The target is an SRPBCC domain-containing protein from Neisseria.

Target sequence: MQIITIELNIQAPAHTVWQCLTFPEHITGWNFAHESWHCPSAESDLRPGGRFSYRMEARDGSFGFDYSGVFDDIQAERSLHYHLDDGRTVAVKLLPQGGNATLLRESFQADAQHDADTQRNGWLAIAQNLARYAERQYAAGNRA

Starting nanobody, numbered sequentially along the chain: EVQLVESGGGLVQAGGSLRLSCVASGITLSVYLTAWYRQPPGNERDWVATIPIFMTFYADSVKGRFTVSRDNAKNTLYLQMNSLEPEDTATYYCWDQMNGIWGQGTLVTVSS

The predicted pose of the binder on its target:
Amino acid sequence: MQIITIELNIQAPAHTVWQCLTFPEHITGWNFAHESWHCPSAESDLRPGGRFSYRMEARDGSFGFDYSGVFDDIQAERSLHYHLDDGRTVAVKLLPQGGNATLLRESFQADAQHDADTQRNGWLAIAQNLARYAERQYAAGNRA
Amino acid sequence: EVQLVESGGGLVQAGGSLRLSCVASGITLSVYLTAWYRQPPGNERDWVATIPIFMTFYADSVKGRFTVSRDNAKNTLYLQMNSLEPEDTATYYCWDQMNGIWGQGTLVTVSS
Repeated sequence: MQIITIELNIQAPAHTVWQCLTFPEHITGWNFAHESWHCPSAESDLRPGGRFSYRMEARDGSFGFDYSGVFDDIQAERSLHYHLDDGRTVAVKLLPQGGNATLLRESFQADAQHDADTQRNGWLAIAQNLARYAERQYAAGNRA
Repeated sequence: EVQLVESGGGLVQAGGSLRLSCVASGITLSVYLTAWYRQPPGNERDWVATIPIFMTFYADSVKGRFTVSRDNAKNTLYLQMNSLEPEDTATYYCWDQMNGIWGQGTLVTVSS
């Protein structure tokens, strides 16, 4: 089973990125790859063995699904390991980069029935949306 | 000209295999939501399979027998159909949500 890793530099501290990554109220703001989709709801029991379920829907109502699984290991503001209901594993690491920047590293098991480059690009698009969201959250907090 | 063109349909004996292609021209196939549908003779169009960004979904009637895949370099979506049954007889269509377009369809006939 192939593992795909993406990395992205985020201009926000790890604390902010972690909150955006893990709080359901934030997850609904970024968990989609393109504006033609949205994430209308998210539920999360953020603990080892806890379940999560994030609803993903095309905005025109043509299709939707639940992105669901179980958390395996959680190190607050540093790493999140979980597996999807189909058994595929995902690892997310946050690496502080000095100043107010964080390197996001995501490693996931690829779906064997889907083109690897398409999967990488889709995961990267969602991660870029998280990065933009986290940067906006951080900027808003600093302007107060 | 913006269009989706399905090909690869034909007559096949039960238990056989076919590979359908859906080639997009004038646009890039969406990576966010593309799908295969089929319309049996005299019936409504039924969902077969959907390929969102990071997982695939199949109708229960085709799970384990049909596989979707994508070749971005060829701007093409594929449907591999194995262990075909007479109930799989239909016109097969591809659909691209971002561009709101359907292909013209390719007929698959499965004989007993």

Every structure and every change in binding described here comes from a computer model, and none has been measured.

## Trial 1: position 50

We begin in the binder's CDR2 with Thr50Val, where the threonine rests against target Phe63. Predicted binding is stronger, and this variant becomes the template. Valine keeps the contact, while binder Pro52 gains target Trp37 and binder Phe54 loses target Phe65. Valine is shaped like threonine with a methyl in place of the hydroxyl, which probably suits an aromatic neighbour better.

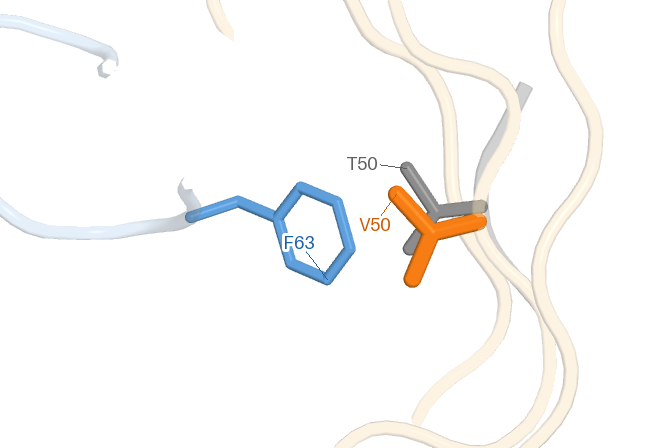
Thr50Val beside target Phe63, with the old side chain in gray, the new one in orange and target residues in blue. Dashes in these pictures mark polar contacts in a single prediction; the text goes by what most predictions agree on, which may be fewer bonds.

## Trial 2: position 32

Next comes Tyr32Lys in CDR1, replacing a ring that lies against target Ala33 and His34. The variant scores below the template and is dropped. The model cannot place the complex with confidence, so we have no new contacts to read. A flexible, charged chain may be a poor substitute for a flat ring here.

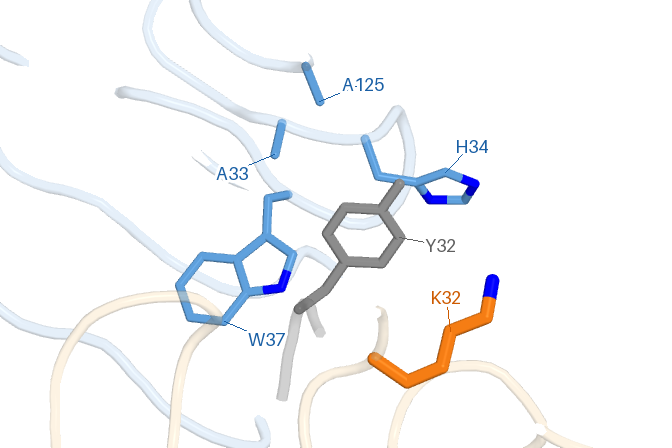
Tyr32Lys laid onto the template's pose, near target Ala33, His34, Trp37 and Ala125.

## Trial 3: positions 32 and 50

Tyr32Ile/Val50Pro changes both the ring beside target Ala33 and His34 and the valine on target Phe63. The pair is inferior by the score, and we keep the template. Again no reliable pose emerges. Losing the ring could matter, as could proline's constraint on the backbone, but we cannot separate them.

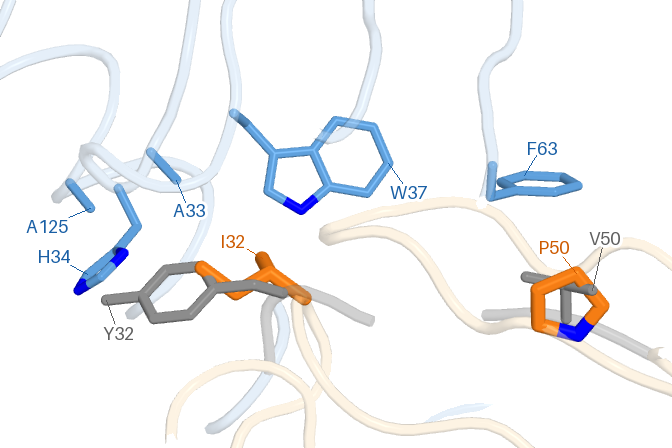
Tyr32Ile/Val50Pro with target Ala33, His34, Trp37 and Phe63.

## Trial 4: position 58

Tyr58Lys replaces a CDR2 tyrosine that only grazes target Gln113 in the template. The modelled interaction gets weaker, so the tyrosine stays. The variant's placement is uncertain, and so light a contact hardly explains the loss.

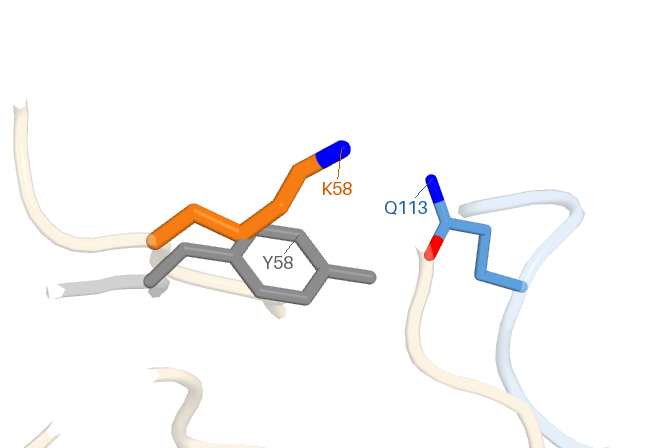
Tyr58Lys near target Gln113.

## Trial 5: position 52

Consider Pro52Asn, at a CDR2 proline nestled among target Trp37, Phe63 and Phe65. Predicted binding is essentially unchanged, and the edit is not adopted. Of those rings asparagine keeps only Phe65, but it forms a backbone hydrogen bond with target His114. Binder Ile53 and Phe54 gain contacts while binder Met55 and Thr56 lose some, so the changes may simply cancel.

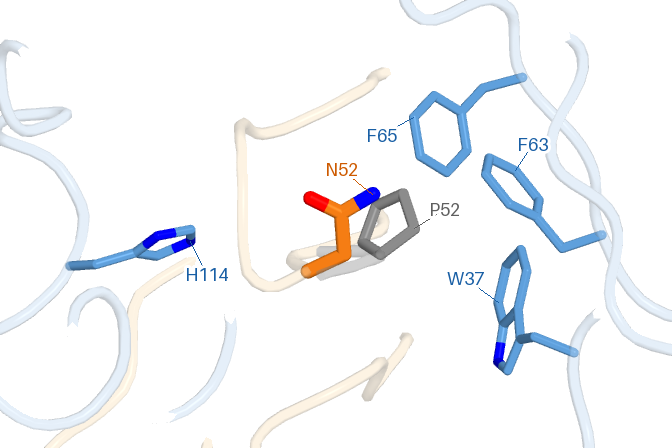
Pro52Asn among target Trp37, Phe63, Phe65 and His114.

## Trial 6: positions 33 and 58

In Leu33Thr/Tyr58Ala, the CDR1 leucine touches target Trp37 and Phe63, and the tyrosine brushes target Gln113. This variant scores below the template and is set aside. It has no trustworthy pose. A smaller, more polar residue might cover the target's rings less well, although the missing tyrosine could equally be responsible.

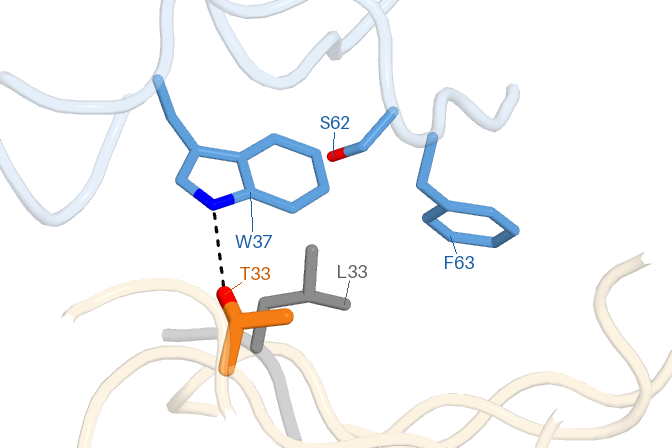
Leu33Thr, one of the two edits, beside target Trp37, Ser62 and Phe63.

## Trial 7: positions 52 and 54

Now we make Pro52Ser/Phe54Leu in CDR2. The proline contacts target Trp37, Phe63 and Phe65, while the phenylalanine lies against Gln119, Gly122 and Trp123 of a target helix. The modelled interaction gets stronger, and both edits enter the template.

Serine gives up the ring contacts and makes a backbone hydrogen bond with target His114. Leucine settles into a hydrophobic pocket of target Met56, Phe65, Tyr67, Trp123 and Ile126, with a backbone hydrogen bond to target Arg88. The loop plausibly seats better as a whole, but neither edit can take the credit alone.

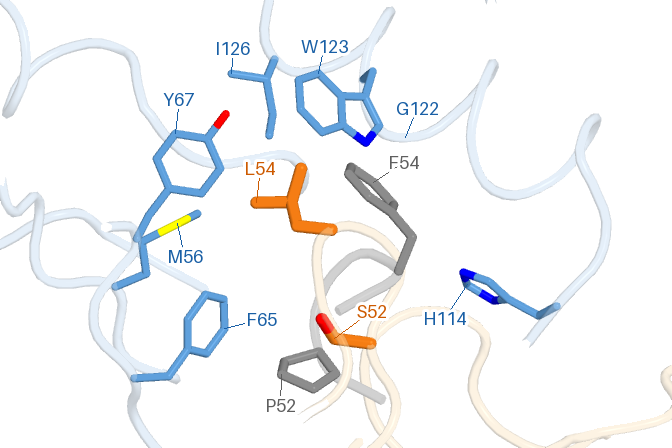
Pro52Ser/Phe54Leu with target Met56, Phe65, Tyr67, His114, Trp123 and Ile126.

## Trial 8: position 53

Ile53Ser alters the CDR2 residue that sits over target Gly122. Here predicted binding is weaker, and isoleucine is retained. Serine still reaches the glycine, but binder Ile51 loses target Gln113, and binder Met55 trades target Asp86 for Phe65. Glycine leaves a bare patch on the helix, which a larger nonpolar side chain probably covers better.

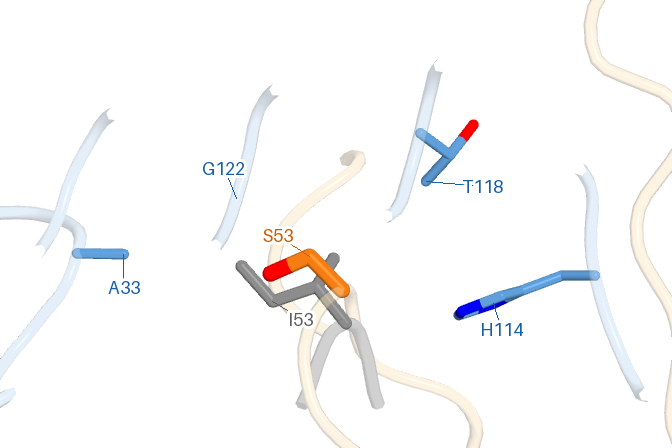
Ile53Ser near target Ala33, His114, Thr118 and Gly122.

## Trial 9: position 54

Leu54Ile swaps isomers in the pocket formed by target Met56, Phe65, Tyr67, Trp123 and Ile126. The result is inferior by the score, so leucine remains. Isoleucine keeps most of the pocket and the backbone bond to target Arg88, but loses target Ile126. Branching closer to the backbone may make it an awkward fit.

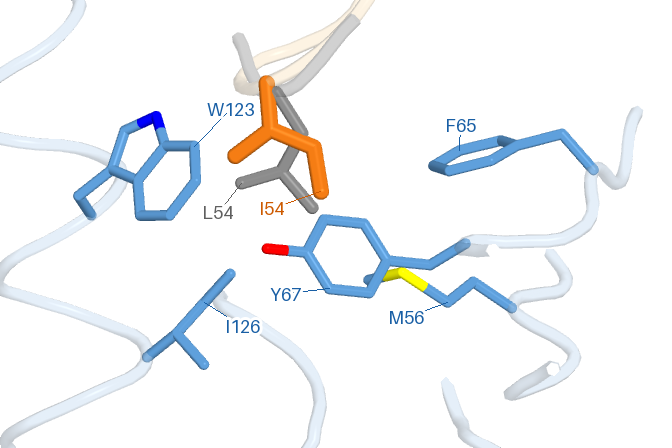
Leu54Ile among target Met56, Phe65, Tyr67, Trp123 and Ile126.

## Trial 10: position 54

Leu54Trp replaces the same pocket leucine with the largest side chain available. It scores about level with the template, which we keep. Tryptophan gains target Trp37, loses target Trp123 and preserves the backbone bond to target Arg88. The pocket apparently has room for bulk without rewarding it.

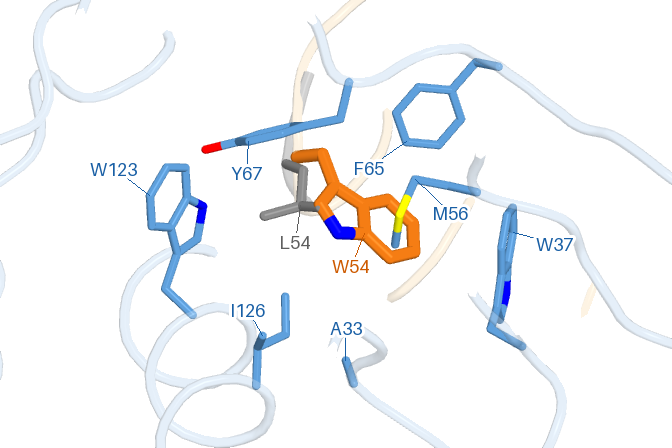
Leu54Trp with target Trp37, Met56, Phe65, Tyr67, Trp123 and Ile126.

## Trial 11: positions 52 and 98

Ser52Ile/Met98Glu changes the serine whose backbone bonds to target His114, along with a CDR3 methionine lying against target His34. The modelled interaction gets weaker, and neither edit is kept.

Isoleucine contacts target Trp37, Phe63 and Phe65, and the His114 bond passes to binder Ile53. Meanwhile binder Leu54 loses target Met56 and Ile126, and the glutamate scarcely reaches target His34. Bulk at 52 may lever the leucine partly out of its pocket, but losing the methionine could also explain the result.

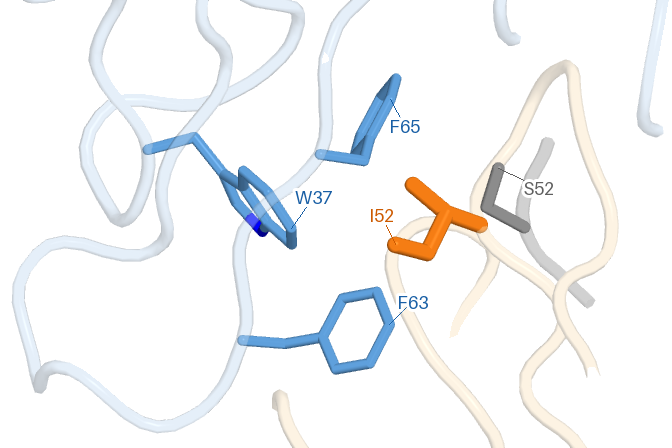
Ser52Ile, one of the two edits, against target Trp37, Phe63 and Phe65.

## Trial 12: position 58

With Tyr58Asp we return to the tyrosine that skims target Gln113. Predicted binding is weaker, and the template stands. Aspartate makes no lasting contact with the target, and binder Ile51 and Thr56 both lose target Gln113. Since lysine also scored below tyrosine, the ring may help indirectly by supporting the shape of CDR2.

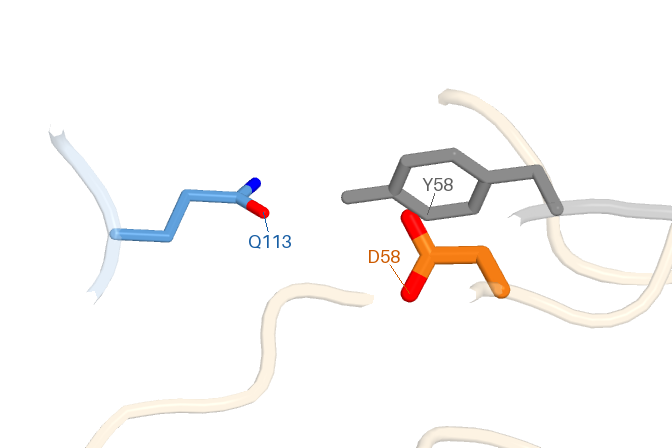
Tyr58Asp near target Gln113.

## Trial 13: position 50

Val50Thr restores the original residue beside target Phe63. The variant scores below the template, so valine stays. Threonine still touches the ring, but binder Thr56 loses a hydrogen bond to target Asp111, and binder Gln97 moves its bond from target Trp37 to Asp60. Valine has now come out ahead in two backgrounds, which suggests a real preference in the model for a nonpolar group here.

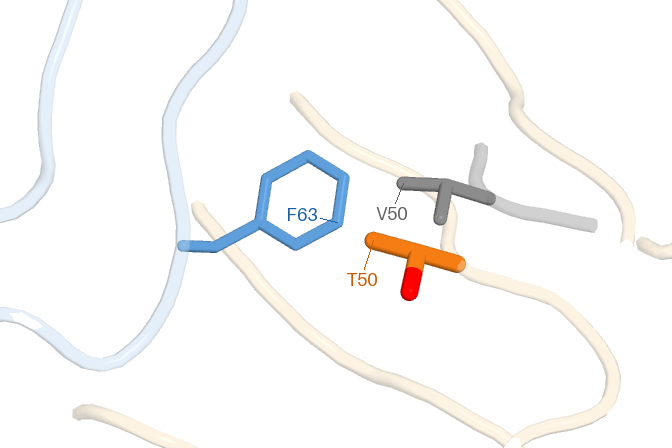
Val50Thr beside target Phe63.

## Trial 14: position 55

Met55Arg puts a positive charge in CDR2, where methionine leans against target Asp86. The modelled interaction gets far weaker, and the edit is discarded. Arginine makes only glancing contact with target Asp86 and Arg88, while binder Val31 loses target Thr118 and binder Ile51 and Thr56 lose target Gln113. An acidic neighbour does not guarantee a salt bridge, and nearby Arg88 on the target may repel the new charge.

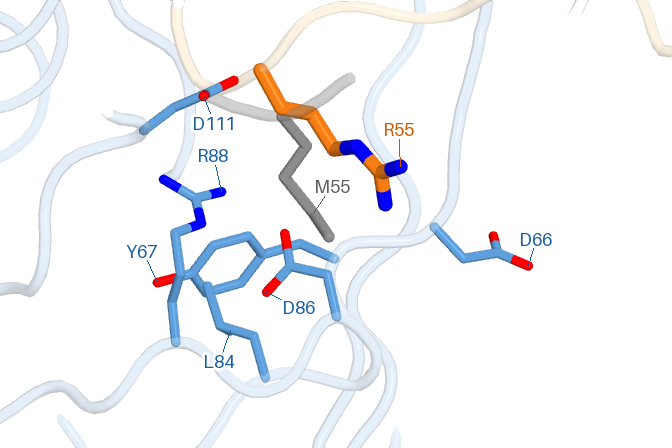
Met55Arg near target Asp66, Tyr67, Asp86, Arg88 and Asp111.

## Trial 15: positions 32 and 54

Tyr32Phe/Leu54Phe removes the hydroxyl from the ring beside target Ala33 and His34, and returns phenylalanine to the position facing target Tyr67, Trp123 and Ile126. By the score this pair is inferior, and the template is unchanged. Both new residues keep their predecessors' contacts, though binder Ile51 loses target Gln113 and binder Met55 loses target Asp86. The contacts do not reveal which edit is costly.

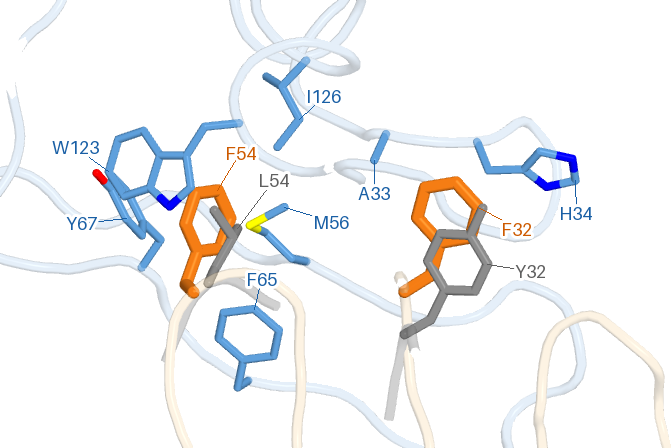
Tyr32Phe/Leu54Phe with target Ala33, His34, Met56, Phe65, Tyr67, Trp123 and Ile126.

## Trial 16: position 54

Leu54Ser puts a small polar residue in place of the leucine that fills the target's hydrophobic pocket. Predicted binding stays about the same, and we continue with leucine.

The pose shifts, however. Serine lies outside the pocket, against target His114 and Gln119. Binder Tyr32 gains a backbone hydrogen bond with target Trp37, and binder Ile53 reaches target Thr118. The new arrangement seems to compensate, so a similar score need not mean a similar interface.

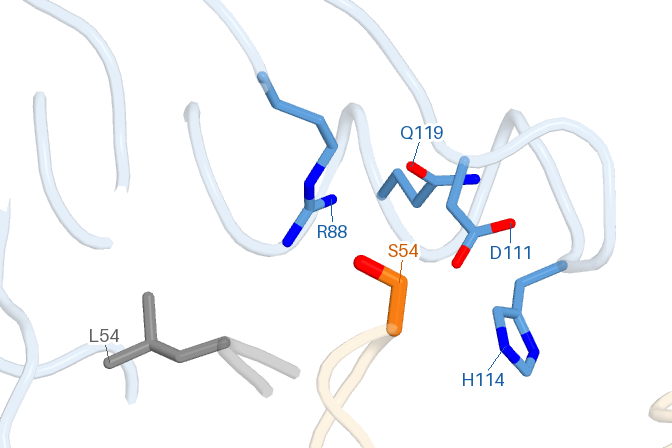
Leu54Ser, with the template laid onto the new pose, near target Arg88, Asp111, His114 and Gln119.

## Trial 17: position 57

Phe57Ile replaces a CDR2 ring that rests on target Phe65. This variant is superior by the score and becomes the template. Isoleucine holds the same contact, and binder Ser52 and Met55 now reach that ring too, although binder Leu54 loses target Met56. The smaller side chain probably lets the loop close more snugly around target Phe65.

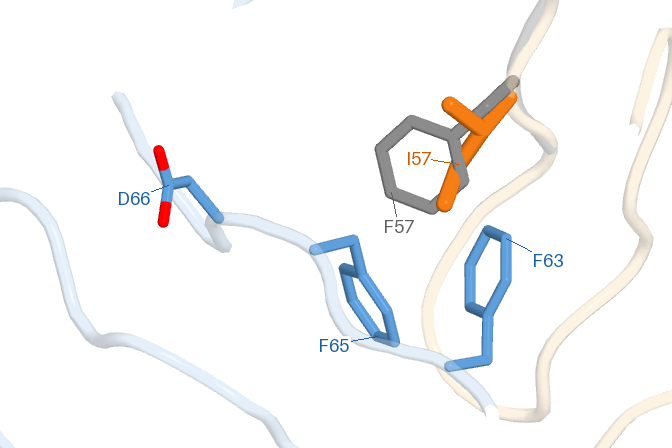
Phe57Ile beside target Phe63, Phe65 and Asp66.

## Trial 18: position 97

Gln97Leu changes a CDR3 glutamine that both touches and hydrogen-bonds to target Trp37. Predicted binding is far weaker, so glutamine stays. Leucine contacts target Trp37 and Ala58, but its side chain cannot form the bond. Binder Ser52 also loses target Phe65 and His114, and binder Trp95 loses target Phe63. The glutamine's polar tip may help hold the wider interface in register.

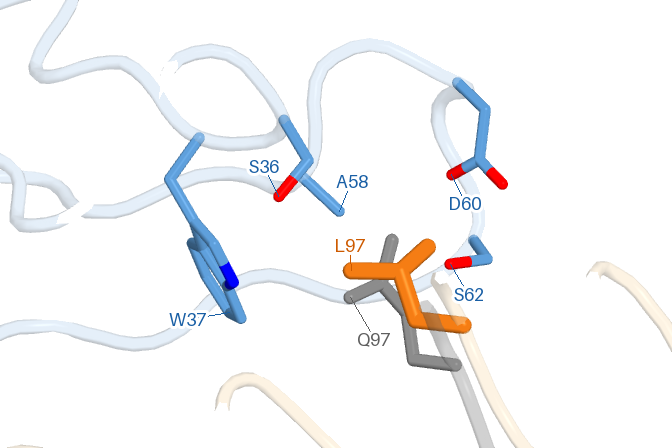
Gln97Leu among target Ser36, Trp37, Ala58, Asp60 and Ser62.

## The resulting design

The best design overall is the template from trial 17, carrying Thr50Val/Pro52Ser/Phe54Leu/Phe57Ile, all in CDR2. It scores far above the starting nanobody, and the model is moderately confident in its interface.

Final sequence: EVQLVESGGGLVQAGGSLRLSCVASGITLSVYLTAWYRQPPGNERDWVAVISILMTIYADSVKGRFTVSRDNAKNTLYLQMNSLEPEDTATYYCWDQMNGIWGQGTLVTVSS

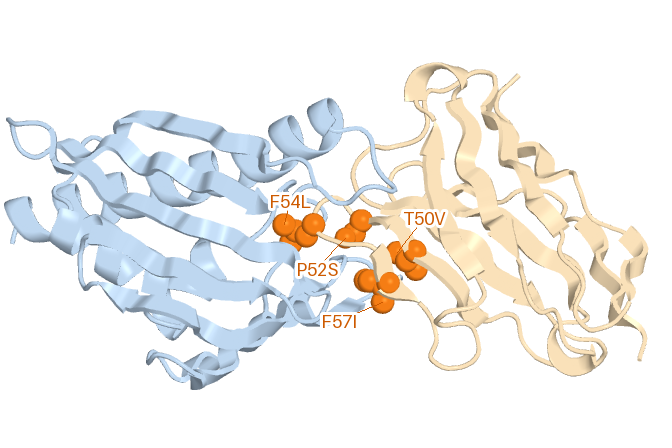
The whole final complex, with the target in pale blue, the binder in pale orange and the side chains that differ from the start as orange spheres.

## What this target wants

The predictions favor a binder that covers the target's aromatic surface with medium-sized nonpolar side chains. That means valine at 50 against target Phe63, supported by binder Leu33, Trp47 and Trp95, and isoleucine at 57 with methionine at 55 around target Phe65. Binder Ile53 covers target Gly122, and binder Leu54 fits against target Tyr67, Trp123 and Ile126. Tryptophan and serine score about as well at 54, the latter in a shifted pose.

Hydrogen bonds surround this core, linking binder Ser52 to target His114, the binder Leu54 backbone to target Arg88, and binder Thr56 to target Asp111. The predictions favor keeping glutamine at 97 for its bond to target Trp37, and tyrosine at both 32 and 58. Serine at 52 is favored only as tested, together with Leu54.

Above all, they argue against arginine at 55 and leucine at 97. They also disfavor charged replacements for those two tyrosines, threonine at 50, serine at 53 and isoleucine at 54.